Edits to an antibody Fv directed at a Streptococcus sobrinus response regulator

The target was the signal transduction response regulator propionate catabolism activator N-terminal domain-containing protein of Streptococcus sobrinus.

Target sequence: MMPTVKVLGIAPYRELQQSMSEVSKQFPDIEIDTCLANLDSAKEIVKSVSPHQYDAILSRGGTADLIKDMINIPVIDVSISL

Starting heavy and light chains, each numbered sequentially: VH: QVQLVQSGAEVKKPGSSVKVSCKASGGTISKDPISWVRQAPGQGLEWMGWILAKYVLINYAQKFQGRVIITADESSNTAYMELNSLKSEDTAVYYCAKDESDDDDTPFLKRSVHLAIWGQGTMVTVSS VL: DIVLTQTPLSLPVSLGDQASISCRSSQSLLDDDGDNGLHWYLQKPGQSPKLLIYKASNRASGVPDRFSGSGSGTDFTLKISRVEAEDLGVYFCSQNLRGSNYTFGAGTKLELK

Co-folded model of the target and the binder:
Amino acid sequence: MMPTVKVLGIAPYRELQQSMSEVSKQFPDIEIDTCLANLDSAKEIVKSVSPHQYDAILSRGGTADLIKDMINIPVIDVSISL
Amino acid sequence: QVQLVQSGAEVKKPGSSVKVSCKASGGTISKDPISWVRQAPGQGLEWMGWILAKYVLINYAQKFQGRVIITADESSNTAYMELNSLKSEDTAVYYCAKDESDDDDTPFLKRSVHLAIWGQGTMVTVSS
Amino acid sequence: DIVLTQTPLSLPVSLGDQASISCRSSQSLLDDDGDNGLHWYLQKPGQSPKLLIYKASNRASGVPDRFSGSGSGTDFTLKISRVEAEDLGVYFCSQNLRGSNYTFGAGTKLELK
């Protein structure tokens, strides 16, 4: 139904990065780039993203809170699944 | 001038894995993505994924998700592609390739990227 | 997935002929910056692919001016004004819209009659 959704996953550690990268296996309409970044690197990455390159960002906790104010696309916090 | 030099040809059995290396010289892999593209004998080109080493920023083609692992080692200026659970249809020449080195005036996550520099290719043969 | 359809798949020529190769995309390749994410490569026998044209119409460094690219959106053309022996090989169009998920056309073999 929908065109492919482009997502950037920002993970603070490798196990989460791997879990994010596997999202496309469950959701064929999602293409995801993943990176390994701390808070400072996450800010640099978000500033460097070309306009309209991604439809959403996956992030975790404090990083998600920080970058929500820096960009005009949805930031989904994976740590609030409860 | 930037060059990409790949590891040598390999012969593998079905079910095994292969890891191909791609060493850059005359430039760094840290700021430019390295893509992996393969070509089966007599066939066209098939993109597998890319890595930007600086942030371990990775994209895998959906067809290869779960079987391919792309990594980079900035200290040796080398990228790697590992393909697992090999089948006979994985017999191909595997290329690494990268963008032109850009000035710092483009966003590092580019909207459109072209492959200006190619390695010499690595033949991987999978036979029983 | 964005599908690229190249025509013809085989193009027999004589040296000195003009050659024209078409690439049609299943989706528009025009981005928000007004650039088309469509690129052309030549692969000569036994060699790695070589970039010829990027962003539909820009010649890569060292590419002779007899090569030209044109088109926008979904329809693209590569032209060779006067085919030389070193131009023989397989031409691929490629797209990379939004910086990921490259796709390639099936290729057009430029060969002597």

All structures and outcomes described here were computed predictions, and none was measured in a laboratory.

The first variant combined heavy Lys54→Thr, heavy Lys110→Tyr and light Asn101→Asp, and according to the prediction it bound far worse than the starting design, which remained the incumbent. Heavy Lys54 had grazed target Glu44, heavy Lys110 had made a backbone hydrogen bond to target Gln53, and light Asn101 had hydrogen-bonded to target Glu31. No reliable structure emerged, so repulsion between the new aspartate and Glu31 was only a possible cause.

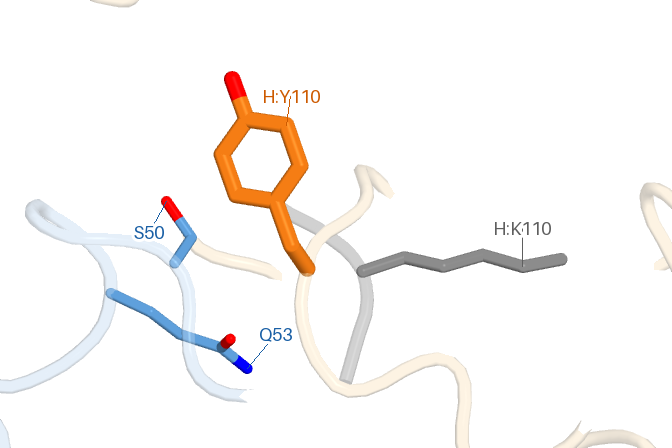
Heavy Lys110→Tyr is shown with the old side chain in gray, the new in orange, and target Ser50 and Gln53 in blue. Dashes in these pictures mark polar contacts in a single prediction; the text follows the consensus of the predictions, so the two can differ.

Heavy Ile58→Leu, light Arg98→Gln and light Ser100→Tyr together gave what was predicted to be a much poorer binder. Light Arg98 had formed a salt bridge with target Asp55 and hydrogen bonds to the backbone of target His52 and Gln53, while light Ser100 had bonded to target Lys6. The variant could not be placed with confidence, but glutamine lacks the charge for that bridge, and tyrosine may have crowded the serine's site.

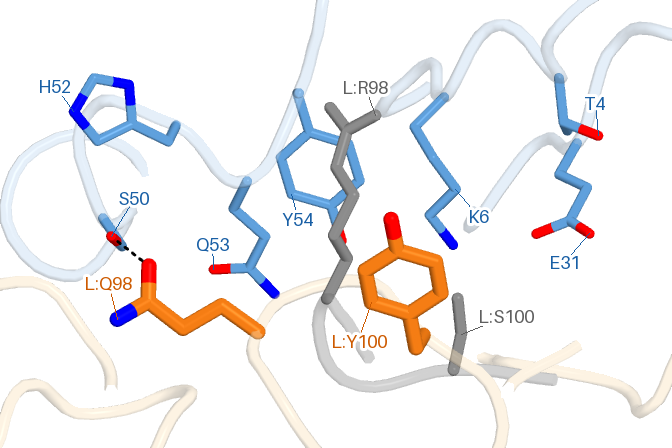
Light Arg98→Gln and Ser100→Tyr are shown near target Lys6, His52 and Gln53.

Given heavy Leu109→Ile and light Asn101→Pro, predicted binding rose, and this variant became the incumbent. The leucine had rested against target Val49 alone, whereas isoleucine also reached target Ile45 and Tyr54 and made a backbone hydrogen bond to Gln53, suggesting a better fit to this hydrophobic patch. Proline kept contact with target Glu31 without the former hydrogen bond. Elsewhere, heavy Lys54 gained a salt bridge with target Glu44, and light Arg98 lost its backbone bond to target Lys6. Neither edit could be credited alone.

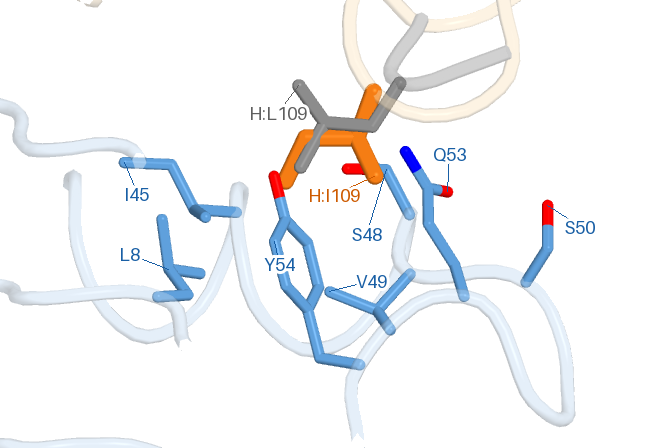
Heavy Leu109→Ile is shown among target Ile45, Val49, Gln53 and Tyr54.

With heavy Tyr55→Phe, Ile58→Pro and His114→Tyr, the modelled hold on the target loosened greatly, and no trustworthy arrangement was found. Heavy Tyr55 and Ile58 had paired their backbones with target strand residues Leu36 and Thr34, while heavy His114 had no consistent contact. Proline has no amide hydrogen and restricts the backbone, so it may have disrupted this pairing.

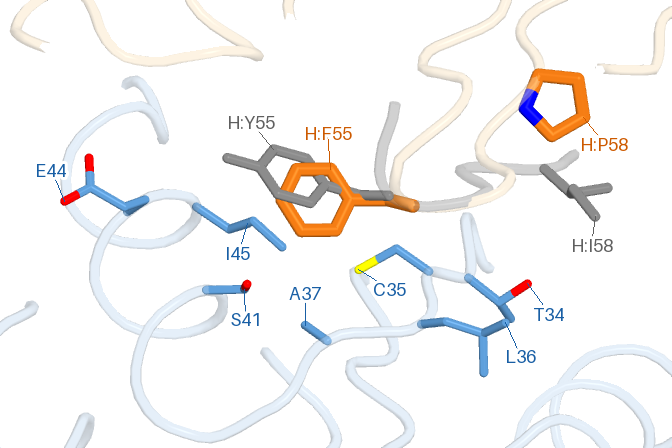
Heavy Tyr55→Phe and Ile58→Pro are shown beside target Thr34, Leu36 and Glu44.

With heavy Tyr55→Phe, Leu57→Met and Arg111→Pro applied, binding was expected to be roughly maintained, and the incumbent stayed. Phenylalanine kept the tyrosine's packing and backbone bond but lost its hydrogen bond to target Glu44, which suggested that the hydroxyl was dispensable. Methionine stayed against target Cys35 and exchanged Asp33 for Ile45. Proline, replacing an arginine without steady contacts, only brushed target Ser50 and Gln53, and heavy Ile109 lost contact with target Tyr54.

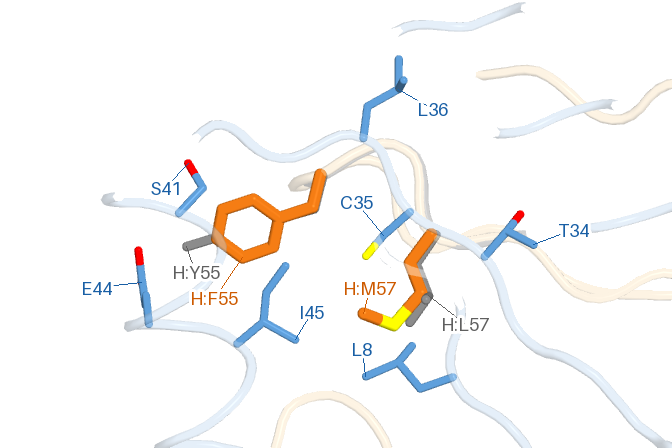
Heavy Tyr55→Phe and Leu57→Met are shown with target Cys35, Glu44 and Ile45.

The variant carrying heavy Asn59→Leu, heavy Ile109→Leu and light Ser100→Thr was predicted to bind far worse than the incumbent. Heavy Leu59 lay against target Asp33 but could not reproduce asparagine's hydrogen bonds to that residue and the Ile32 backbone. Heavy Leu109 gave up target Ile45 and Tyr54, and light Thr100 no longer bonded to target Lys6. The salt bridge from heavy Lys54 also disappeared, so the penalty plausibly reflected several losses.

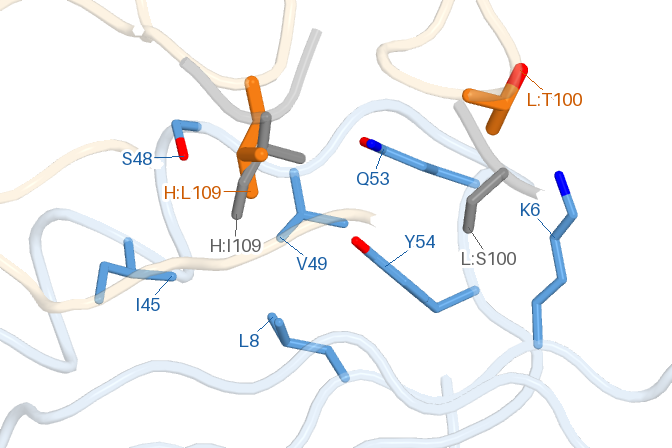
Heavy Ile109→Leu and light Ser100→Thr are shown with target Lys6, Val49 and Tyr54.

Light Arg98→Glu with light Ser100→Asn yielded a far weaker binder in the computation. No dependable complex was obtained. The charge reversal would have put a carboxylate where arginine had paired with target Asp55, presumably turning attraction into repulsion, and the serine's bond to target Lys6 may also have suffered.

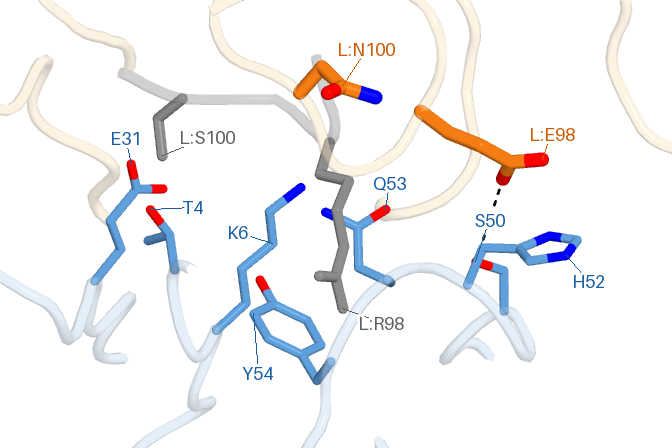
Light Arg98→Glu and Ser100→Asn are shown near target Lys6, His52 and Gln53.

Given heavy Trp50→Tyr and Asn59→Asp, computed binding dropped steeply. Both original residues had met target Asp33, the tryptophan by packing and the asparagine by a hydrogen bond. The new geometry was uncertain, but a smaller ring might have covered Asp33 less well, and a second aspartate might have repelled it.

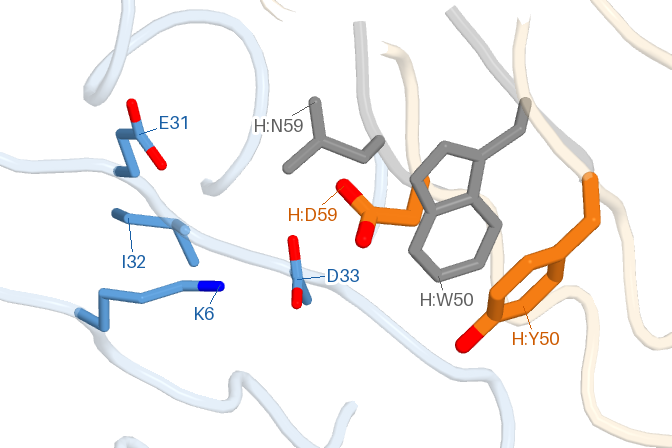
Heavy Trp50→Tyr and Asn59→Asp are shown beside target Glu31, Ile32 and Asp33.

With heavy Lys54→Arg, Tyr55→Thr and Ile109→Leu, the predicted hold became much looser. Although still positive, the arginine did not keep the salt bridge to target Glu44. Threonine preserved the backbone bond to target Leu36 but, of the ring's three helix partners, Ser41, Glu44 and Ile45, retained only Ile45. Leucine touched only target Tyr54. Thinner contact with the helix was a likely explanation.

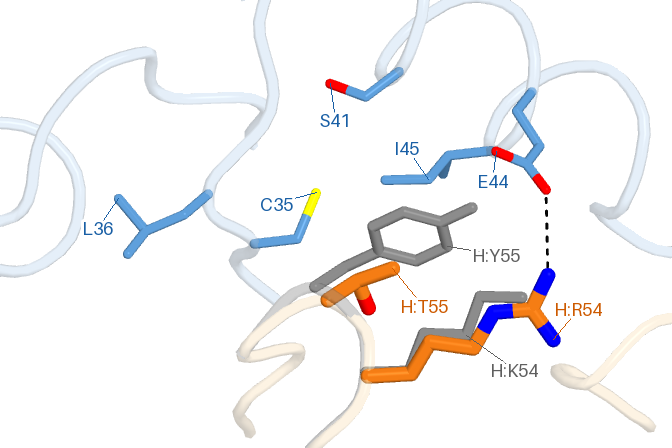
Heavy Lys54→Arg and Tyr55→Thr are shown with target Ser41, Glu44 and Ile45.

With light Arg98→Lys and Ser100→Asp applied, binding was expected to be reduced. Neither new residue held a steady contact, so their predecessors' bonds to target Lys6, His52, Gln53 and Asp55 were gone. Contacts shifted elsewhere too, with heavy Asn59 bonding to target Glu31 instead of Ile32. Charge alone may not have replaced arginine's several hydrogen-bond donors, although the accompanying aspartate confounded that reading.

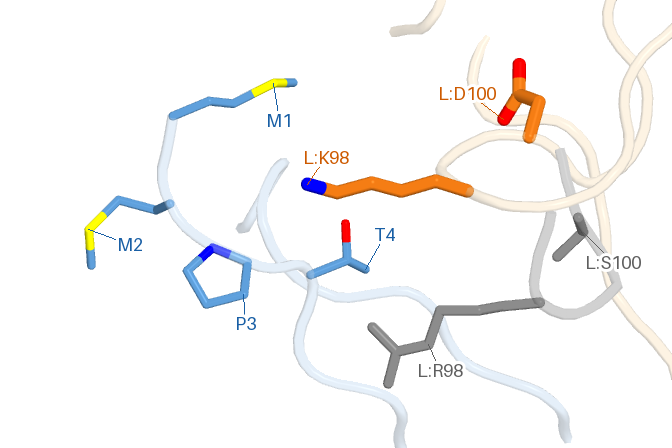
Light Arg98→Lys and Ser100→Asp are shown near target Met1 to Thr4, with the old binder laid onto the new pose.

The variant with heavy Ile58→Ser, heavy Phe108→Leu and light Asp32→Glu bound worse than the incumbent, according to the prediction. Serine kept the backbone pairing with target Thr34, and leucine still met target Ile45. Glutamate remained against target His52 but lost the aspartate's hydrogen bond. Beyond that one loss, the contacts offered little explanation.

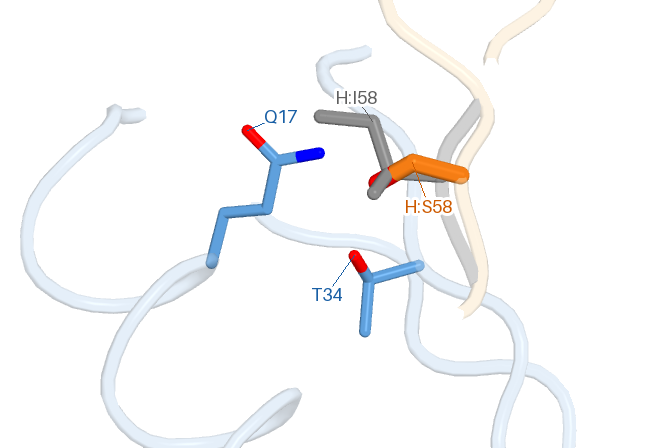
Heavy Ile58→Ser is shown beside target Gln17 and Thr34.

Heavy Tyr55→Phe, Pro107→Tyr and Phe108→Leu produced what was predicted to be a better binder, and all three edits passed into the new incumbent. Proline had touched only target Ser48, whereas tyrosine lay along Ser48, Val49, Ser50 and Pro51. Heavy position 108 gave up packing against target Ile45, and both heavy Leu108 and Ile109 formed backbone hydrogen bonds with Ser48. Heavy Phe55 lost the hydrogen bond to target Glu44 and traded Ser41 for Ser48. The gain may have come from this closer fit around the end of the helix, though no edit was tested alone.

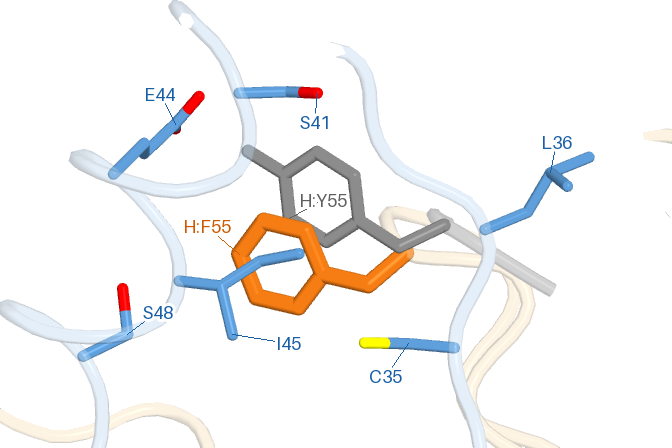
Heavy Tyr55→Phe is shown with target Leu36, Glu44, Ile45 and Ser48.

Given heavy Phe55→Ile and light Ser100→Asn, modelled binding fell sharply. The ring had covered target Glu44, Ile45 and Ser48, and the serine had bonded to target Lys6. Isoleucine may have been too compact to span that helix surface, but no credible structure was available to separate the two effects.

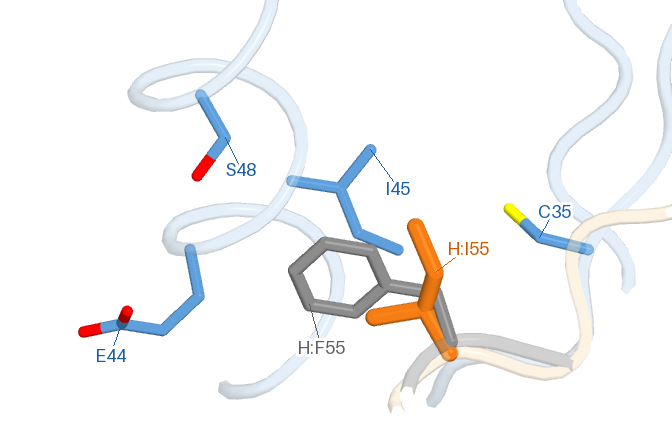
Heavy Phe55→Ile is shown near target Glu44, Ile45 and Ser48.

With heavy Phe55→Trp, heavy Tyr107→Trp and light Gly99→Gln, the computed hold loosened. Heavy Trp55 reproduced the phenylalanine's contacts, but heavy Trp107 lost target Ser48, and light Gln99 lacked even the glycine's faint contact with target Gln53. Heavy Ile109 and Arg111 also lost hydrogen bonds to the backbone of target Ser50 and Pro51, respectively, perhaps because the larger ring at heavy 107 displaced their loop.

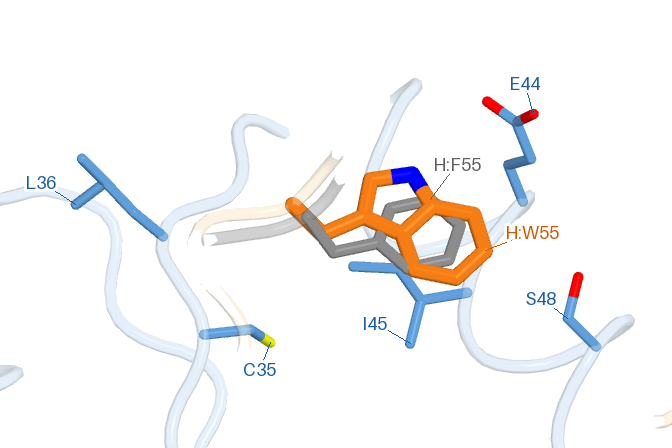
Heavy Phe55→Trp is shown with target Leu36, Glu44, Ile45 and Ser48.

With heavy Trp50→His, Ile58→Asn and Ile109→Tyr applied, binding was expected to be greatly reduced. Histidine lost the packing against target Asp33, while asparagine kept the backbone bond to target Thr34. Tyrosine bonded to Asp33 and touched target Gln53, but abandoned the isoleucine's contacts with target Ser48, Val49, Ser50 and Tyr54. New polar contacts apparently did not compensate.

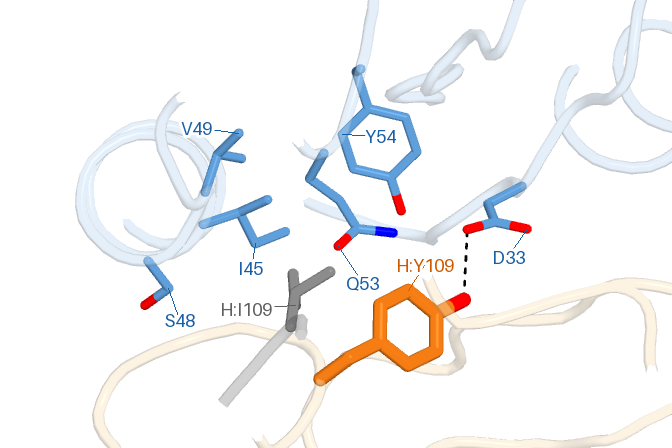
Heavy Ile109→Tyr is shown among target Asp33, Val49, Gln53 and Tyr54.

The best design overall was the twelfth variant, which carried heavy Tyr55→Phe, Pro107→Tyr, Phe108→Leu and Leu109→Ile with light Asn101→Pro. Its interface was modelled with confidence, and it was predicted to bind far better than the starting design.

Final sequences: VH: QVQLVQSGAEVKKPGSSVKVSCKASGGTISKDPISWVRQAPGQGLEWMGWILAKFVLINYAQKFQGRVIITADESSNTAYMELNSLKSEDTAVYYCAKDESDDDDTYLIKRSVHLAIWGQGTMVTVSS VL: DIVLTQTPLSLPVSLGDQASISCRSSQSLLDDDGDNGLHWYLQKPGQSPKLLIYKASNRASGVPDRFSGSGSGTDFTLKISRVEAEDLGVYFCSQNLRGSPYTFGAGTKLELK

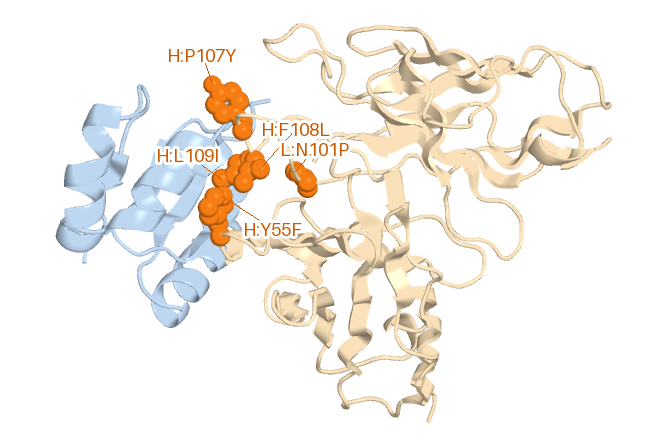
The whole final complex is shown with the target in pale blue, the binder in pale orange and the side chains that differ from the start as orange spheres.

Although edits always came in groups, the predictions favored a recognizable binder. Along the target strand from Ile32 to Leu36, it paired its backbone through heavy 55 and 58 and met Asp33 with tryptophan at heavy 50 and a neutral amide at heavy 59. Against the target helix and following loop, it offered lysine at heavy 54 for Glu44, phenylalanine or tyrosine at heavy 55, tyrosine at heavy 107 alongside leucine at 108, and isoleucine at heavy 109 for Val49 and Tyr54. In the light chain, it kept Arg98 for target Asp55 and the nearby backbone, and the small, polar Ser100 for target Lys6. The predictions disfavored variants that replaced either of those light residues, placed new acids beside target Glu31, Asp33 or Asp55, put proline at heavy 58, removed the ring at heavy 55, or exchanged heavy Ile109 for leucine or tyrosine.